# Side-chain replacements in a nanobody against MntR

The target is the bacterial transcriptional regulator MntR.

Target sequence: MHLLESGEMYLETILVLSKKKPAVRSIDVGEYMGYSKPSVSRAVGLLKDGGYVIADPDGHLTLTDAGREIAEKIYERHTVLTAFLVRLGVDPETAAEDACKMEHDISDASFQTIKNRVASEE

Starting nanobody, numbered sequentially rather than by an antibody scheme: EVQLVESGGGLVQPGGSLTLSCAASGSNLDIFLMAWYRQAPGKKRELVAGIYDSGAKFLMDSVKGRFTISRDNAKNSVYLQMNSLRAEDTAVYYCAAYEGGPFGKFYWGQGTLVTVSS

Modelled complex:
């Protein structure tokens, strides 16, 4: 769990939640990821200091352009790798878990090849 | 928060045709993959066909040339056209949806029974 969690996972989670809710707060992120309030607060603080996340006066989180770029890249990798494994016959829950392990480790060239196969075959 | 409702199952003779429908509803319908699975008695659930949000589609080897999959975005619906049905196609057919992303859930319908018998 902890070794697979990074600032990128928080950014991706904020992106996902913003698609589901009109406003995203740290409590929403913690509930979604299953992490403690102190852990989430610290991570969000670091992401704010790094220029990836902005919090408004009501505590609503949004991604900066830099944060969005990272979140969208990892979101795409996770999504495409999960669907690829599912298409190969891997159980959906296992596919999602394994995609999470792969998404940070494979090269862009390998990912693009997999993406093209997911998008083009009948 | 996606709900899937299948319909169109029934009894059909070998060589016959049937169209399955899956209607999606919910608060967020940005779904990356819609797929059909089937489970015959005593067998594991198996993937049959899928269609991506791009419109690209795939069919597994066991049904290529006999089944087609399509999507109607206006109705948030996915269809499986099954032609040249065989006894081995008898199964409960399940619609599945994957919304994408980390911790993304697969949503499942309740299933619709297809029986191919004389």
């Amino acid at each position: 769990m902890h070794l697979l969690e990074s600032g990128e996972m928080y950014l991706e989670t904020i992106l996902v939640l913003s698609k589901k809710k009109p406003a995203v707060r740290s409590i929403d992120v913690g509930e979604y990821m299953g992490y403690s309030k102190p852990s989430v607060s610290r991570a969000v603080g670091l992401l704010k200091d790094g220029g990836y996340v902005i919090a408004d006066p009501d505590g609503h989180l949004t991604l900066t352009d830099a944060g969005r770029e990272i979140a969208e890249k990892i979101y795409e990798r996770h999504t495409v790798l999960t669907a690829f494994l599912v298409r190969l016959g891997v159980d959906p829950e296992t596919a999602a878990e394994d995609a999470c392990k792969m998404e940070h480790d494979i090269s862009d060239a390998s990912f693009q090849t997999i993406k093209n196969r997911v998008a083009s075959e009948e | 928060e996606v709900q899937l409702v299948e319909s169109g199952g029934g009894l059909v003779q070998p060589g016959g045709s049937l169209t399955l429908s899956c209607a999606a509803s919910g608060s967020n319908l940005d779904i990356f993959l819609m797929a059909w699975y089937r489970q015959a008695p005593g067998k594991k659930r198996e993937l049959v066909a899928g269609i991506y949000d791009s419109g690209a589609k795939f069919l597994m080897d066991s049904v290529k040339g006999r089944f087609t999959i399509s999507r109607d975005n206006a109705k948030n619906s996915v269809y499986l056209q099954m032609n040249s049905l065989r006894a081995e196609d008898t199964a409960v057919y399940y619609c599945a949806a994957y919304e994408g992303g980390p911790f993304g859930k697969f949503y499942w319908g309740q299933g619709t029974l297809v029986t191919v018998s004389s």

Every structure and binding outcome described here is a computational prediction, not a measurement.

## CDR2 and the neighbouring loops

What happens when F58L in CDR2 is combined with G101F in CDR3? Binder F58 rests against target R87, and the backbone of binder G101 hydrogen-bonds to target T79.

Result: Predicted binding is greatly reduced, and the starting design remains the baseline. The mutant cannot be placed reliably on the target. Phenylalanine may crowd the glycine's site, or leucine may cover the arginine poorly, but the two effects cannot be separated.

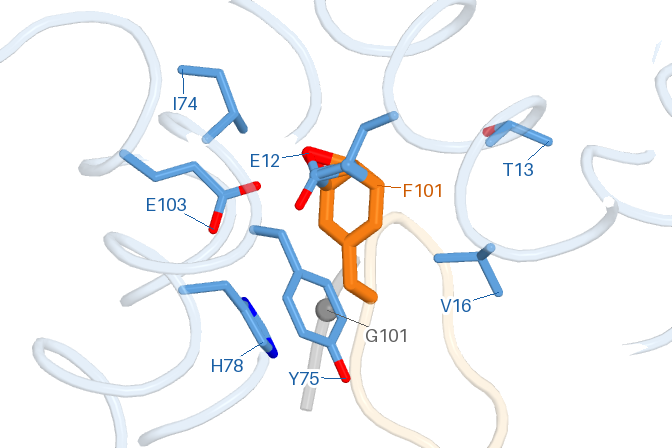
G101F near target E12, Y75 and H78, with the old side chain gray, the new one orange and target residues blue. Here and below, any dashes link polar atoms that lie close in one sampled model; some don't hold up in repeat predictions, and the text doesn't count them.

What does F58Y do, adding a hydroxyl to the ring beside target R87?

Result: The predicted effect is positive, and this mutant becomes the baseline. Tyrosine keeps the arginine contact, while binder framework residue R45 gains a salt bridge to target D91. A ring with a polar tip probably suits these charged surroundings.

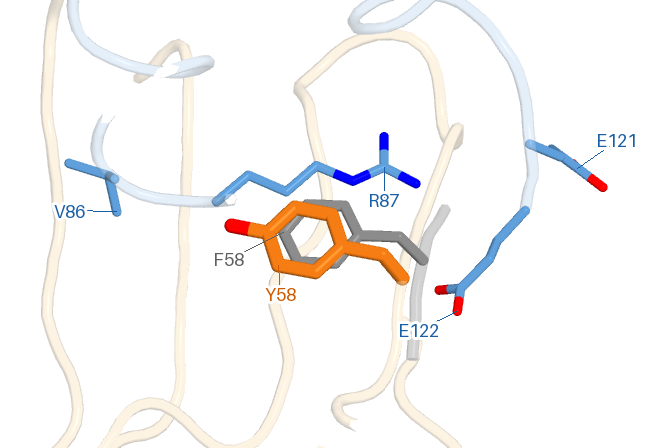
F58Y with target V86, R87, E121 and E122.

How does L33I fare in CDR1, where the leucine only grazes target V86?

Result: Predicted binding is reduced, so leucine stays. Isoleucine meets target T79, and several contacts form elsewhere, but binder Y52 leaves target V118, and binder Y98 and F106 leave target T82. Branching nearer the backbone may shift how the nanobody sits.

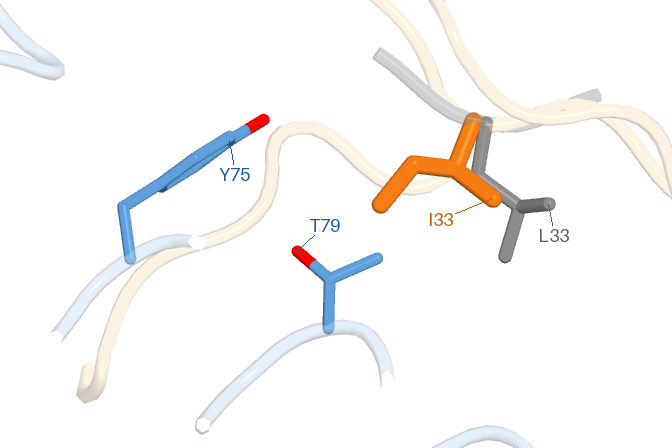
L33I near target Y75 and T79, with the earlier binder superimposed on the new pose.

What if CDR2 takes two leucines, A56L and Y58L? Binder A56 lies against target A119, and binder Y58 against target R87.

Result: The predicted effect is strongly negative, and neither replacement is kept. No dependable binding arrangement emerges. Both mutants containing L58 behave this way, which suggests that the ring matters, although each carries a second replacement that could be responsible.

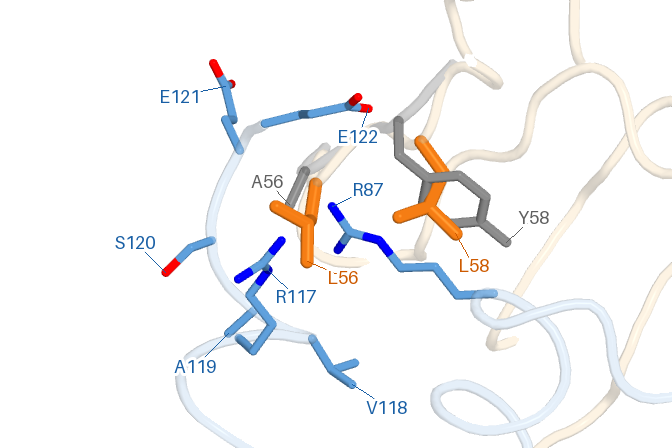
A56L and Y58L overlaid on the earlier design's pose, near target R87, V118 and A119.

## The CDR3 tip and the flank of CDR2

What comes of pairing K57R with P102R? Binder K57 in CDR2 brushes target E121 and E122, while binder P102 in CDR3 sits against target E12 and V16.

Result: Predicted binding is improved, and both replacements enter the baseline. Binder R57 remains peripheral, and the bridge from binder R45 to target D91 drops out. Binder R102 lies along target M9, H78 and C100, forms salt bridges with E12 and E103, and makes a hydrogen bond to H104 and a backbone one to E12. Its long, charged side chain seems suited to this partly nonpolar, partly acidic patch, but the gain belongs to the pair.

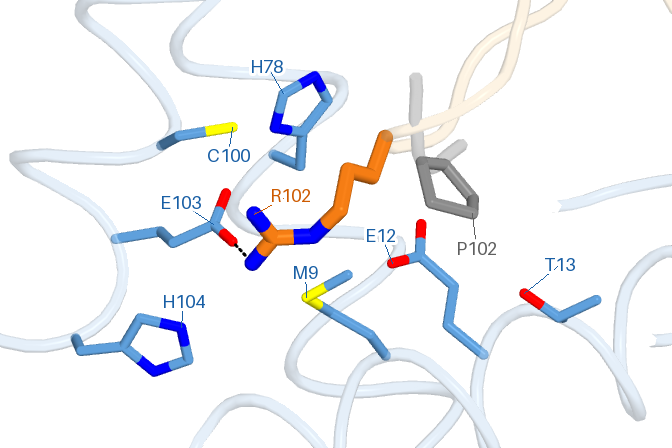
P102R among target M9, E12, H78, C100, E103 and H104.

Does R57T matter, given the arginine's light contact with target E121 and E122?

Result: Predicted binding is essentially unchanged, and the baseline keeps R57. Threonine makes a backbone-to-backbone hydrogen bond with target E122, while binder A56 loses its contact with target A119. A positive charge appears dispensable here.

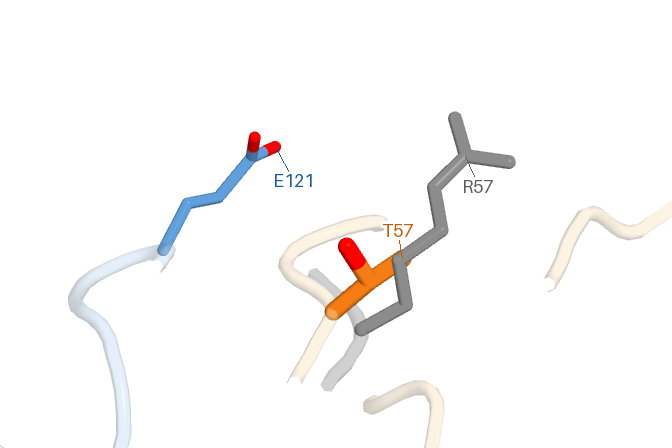
R57T beside target E121.

How do Y58F and G101I behave together? Binder Y58 touches target R87 and E122, and the G101 backbone hydrogen-bonds to target H78 and T79.

Result: A large reduction in predicted binding leaves the baseline as it is. Binder F58 still meets target R87. Isoleucine reaches target V16 and keeps the bond to H78 but not T79, and binder R102 loses its packing with target H78 and its backbone bond to E12. Bulk at position 101 may displace the loop, though the missing hydroxyl may also contribute.

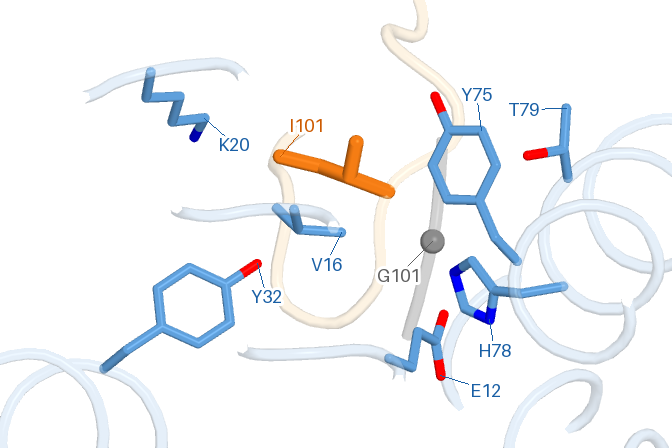
G101I with target E12, V16, H78 and T79.

What follows from R102V? The arginine spans target M9, H78 and C100 and makes polar contacts with E12, E103 and H104.

Result: The predicted effect is about neutral, so R102 remains. Valine fits against target M9, E12 and H78 and preserves the backbone bond to E12. Losing the salt bridges costs little, which suggests that packing and backbone contact can suffice here.

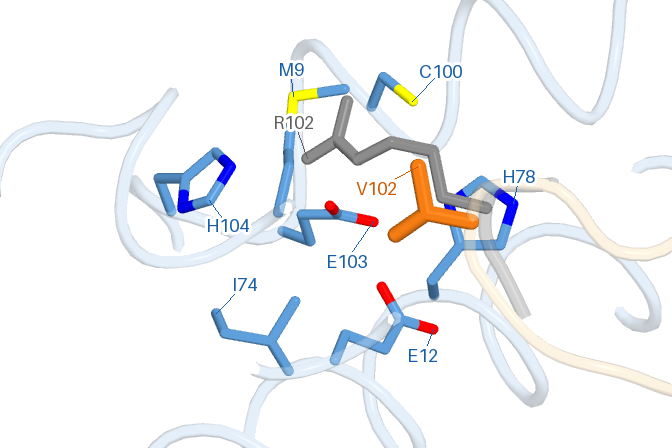
R102V among target M9, E12, H78 and E103.

What about G100V, at a CDR3 glycine that only skims target Y75 and T79?

Result: Predicted binding is sharply reduced, and glycine is retained. The model finds no convincing placement, so there are no new contacts to interpret. Valine may lack room against the target helix, or the loop may need a bend that glycine adopts more easily.

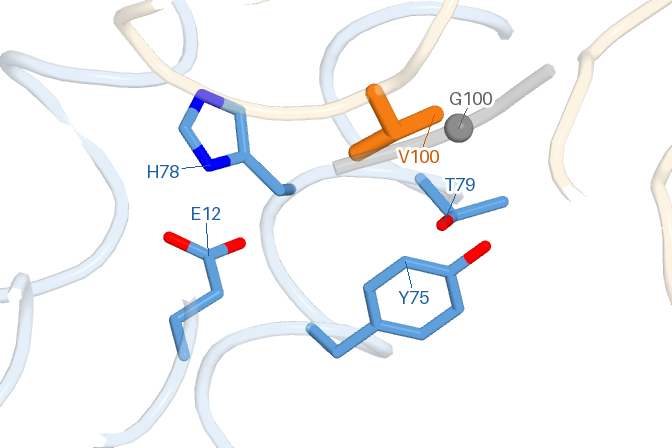
G100V near target E12, Y75, H78 and T79.

## CDR1 and the other loops at the target's helices

What does I31F change in CDR1, where isoleucine has no consistent contact with the target?

Result: The predicted effect is positive, and F31 joins the baseline. The ring lies against target K19 and K20, probably using the hydrocarbon stems of these lysines. Binder L33, L47 and E99 gain packing with target T79, V86 and K20, respectively, while binder F32 and A56 lose theirs.

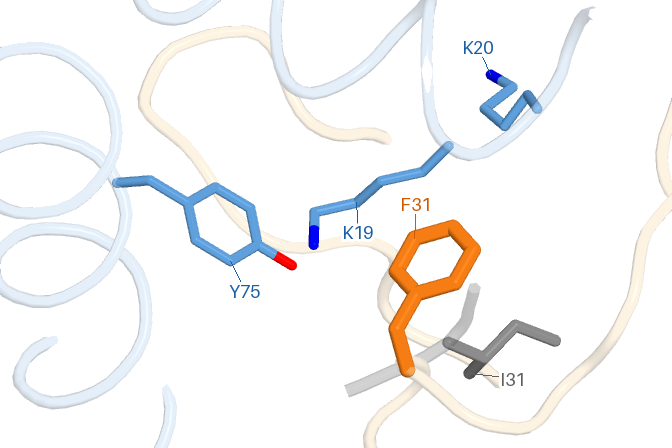
I31F near target K19, K20 and Y75, with the earlier binder superimposed on the new pose.

How does the interface respond to F31L, which exchanges the ring on target K19 and K20 for a branched chain?

Result: Predicted binding is much reduced, so F31 stays. Leucine scarcely reaches target K19, and target K20 loses both its packing with binder E99 and its hydrogen bond to binder Y107. Hydrophobicity alone seems insufficient, since neither leucine nor isoleucine matches the broad ring.

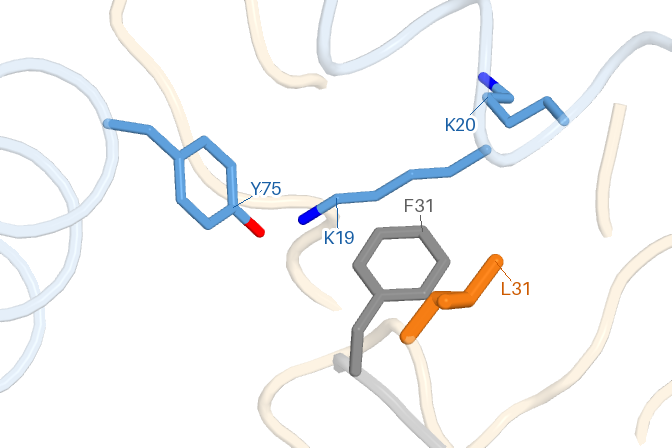
F31L beside target K19, K20 and Y75.

What is the effect of A56S in CDR2, where alanine now has only glancing contact with target A119 and E121?

Result: Predicted binding is about the same, and the baseline retains alanine. Serine hydrogen-bonds to the backbone of target A119, perhaps merely replacing a bond to water.

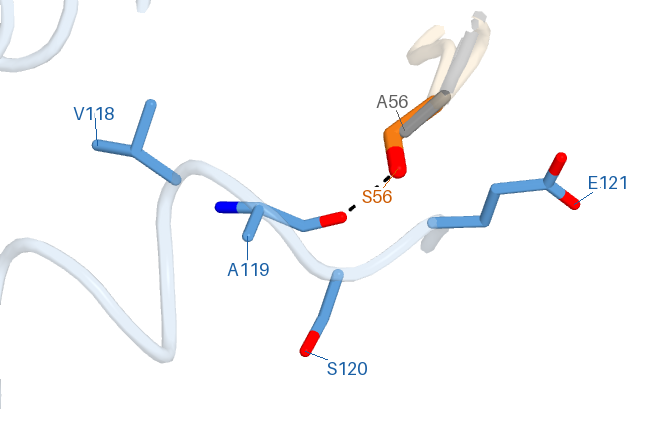
A56S with target V118, A119, S120 and E121.

What happens with F31I plus R102S? Binder F31 covers target K19 and K20. Binder R102 now forms a salt bridge with target E5, lies along M9, H78 and C100, and has a backbone bond to E12.

Result: The pair has a negative predicted effect and is not carried forward. Isoleucine just brushes target K20. Serine gives up the arginine's packing but keeps the backbone bond and hydrogen-bonds to target E12 and E103. Since I31 already ranks below F31, the lost ring could explain the decline, leaving serine's role uncertain.

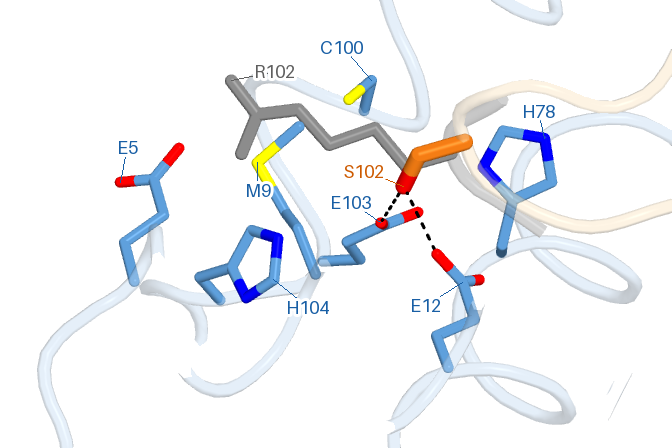
R102S among target E5, M9, E12, H78 and E103.

How do the larger side chains of Y58W and E99Y fare? Binder Y58 rests on target R87. In CDR3, E99 lies against target K20 and Y32, with a salt bridge to the first, a hydrogen bond to the second and a backbone bond to target Y75.

Result: The predicted effect is strongly negative, and the baseline stands. Tryptophan still meets target R87. Binder Y99 touches target V16, K19 and K20 but makes none of the glutamate's polar bonds, and binder F31 and Y107 lose their hold on K20. Disruption around this lysine is a plausible cause, although tryptophan may share the blame.

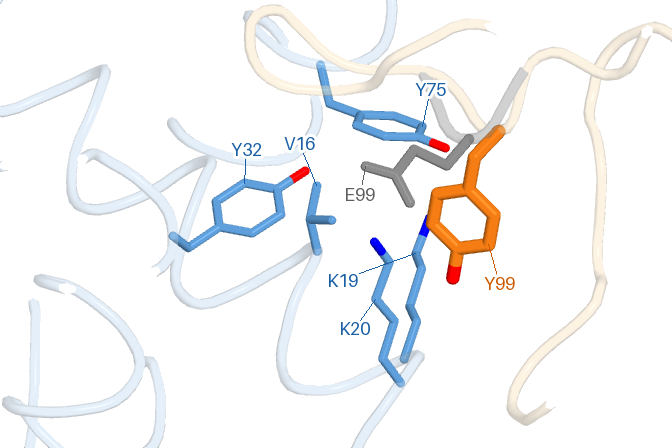
E99Y with target V16, K19, K20, Y32 and Y75.

## CDR2 at target R87 and the C-terminal end

What does Y52F do? This binder tyrosine hydrogen-bonds to target R87 and leans on V118.

Result: Predicted binding is effectively unchanged, so Y52 is kept. Phenylalanine loses the hydrogen bond but settles among target V80, A83, V118 and A119. The extra nonpolar contact may offset that loss and some loosening in CDR3.

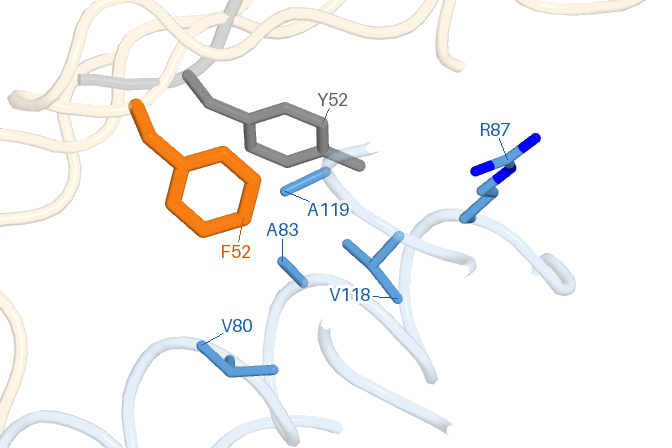
Y52F among target V80, A83, R87, V118 and A119.

And Y58F on its own, removing the hydroxyl from the ring that rests on target R87?

Result: Predicted binding is reduced, and tyrosine stays. Phenylalanine still meets the arginine, while binder L33 leaves target T79 and binder F106 gains target V86. The outcome agrees with the F58Y mutant, though the local contacts do not explain the preference.

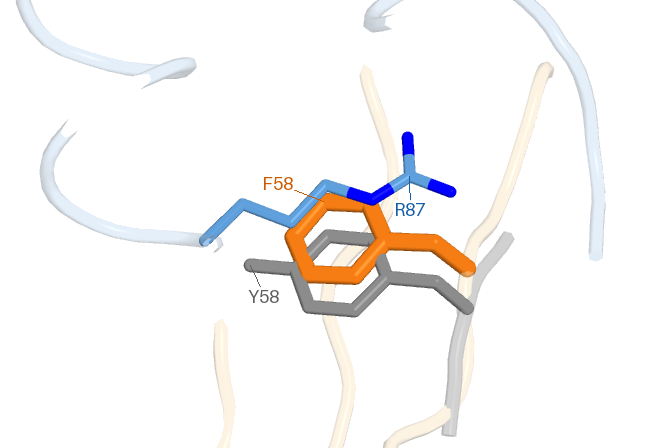
Y58F beside target R87.

What does L59Y bring to a CDR2 position with no lasting target contact?

Result: The predicted effect is roughly neutral, and the baseline keeps leucine. Tyrosine only grazes target E122, probably too lightly to matter.

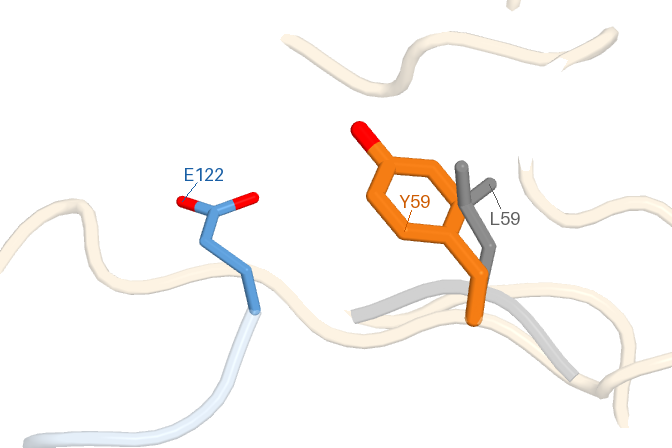
L59Y near target E122.

## The whole interface

The best design of the series is the baseline established by I31F, which also carries K57R, F58Y and P102R. Its predicted binding is greatly improved over the start, and its interface is modelled with confidence.

Its sequence: EVQLVESGGGLVQPGGSLTLSCAASGSNLDFFLMAWYRQAPGKKRELVAGIYDSGARYLMDSVKGRFTISRDNAKNSVYLQMNSLRAEDTAVYYCAAYEGGRFGKFYWGQGTLVTVSS

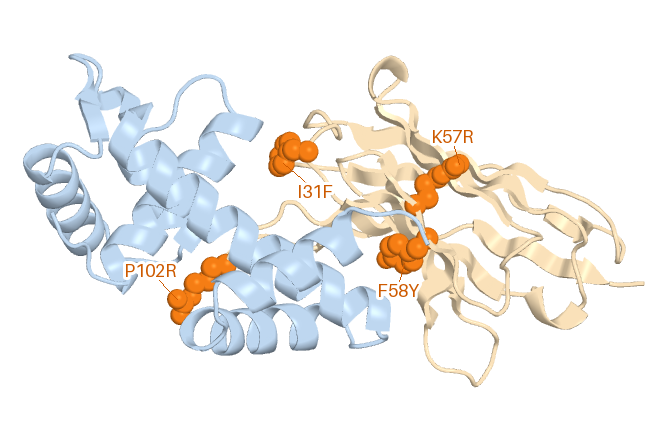
The whole complex, with MntR pale blue, the nanobody pale orange and the side chains that differ from the start as orange spheres.

What does MntR want from a binder? The predictions most clearly favor phenylalanine at binder position 31, against target K19 and K20, and tyrosine at 58, against target R87. They also support keeping binder E99 paired with target K20, and glycines at 100 and 101 beside the target helix bearing Y75 and T79, although the evidence for 99 and 101 comes only from double replacements.

At binder position 102, arginine and valine serve about equally, both combining packing on target M9 and H78 with a backbone bond to E12. Binder Y98, F103, F106 and W108 supply further aromatic contacts in the model but are not varied. Positions 52, 56, 57 and 59 tolerate the single replacements tried, even when a hydrogen bond comes or goes.

The predictions argue against leucine or isoleucine at binder position 31, isoleucine at 33, phenylalanine at 58 and valine at 100. With less certainty, they also disfavor bulk at 101, tyrosine at 99, and leucine or tryptophan at 58.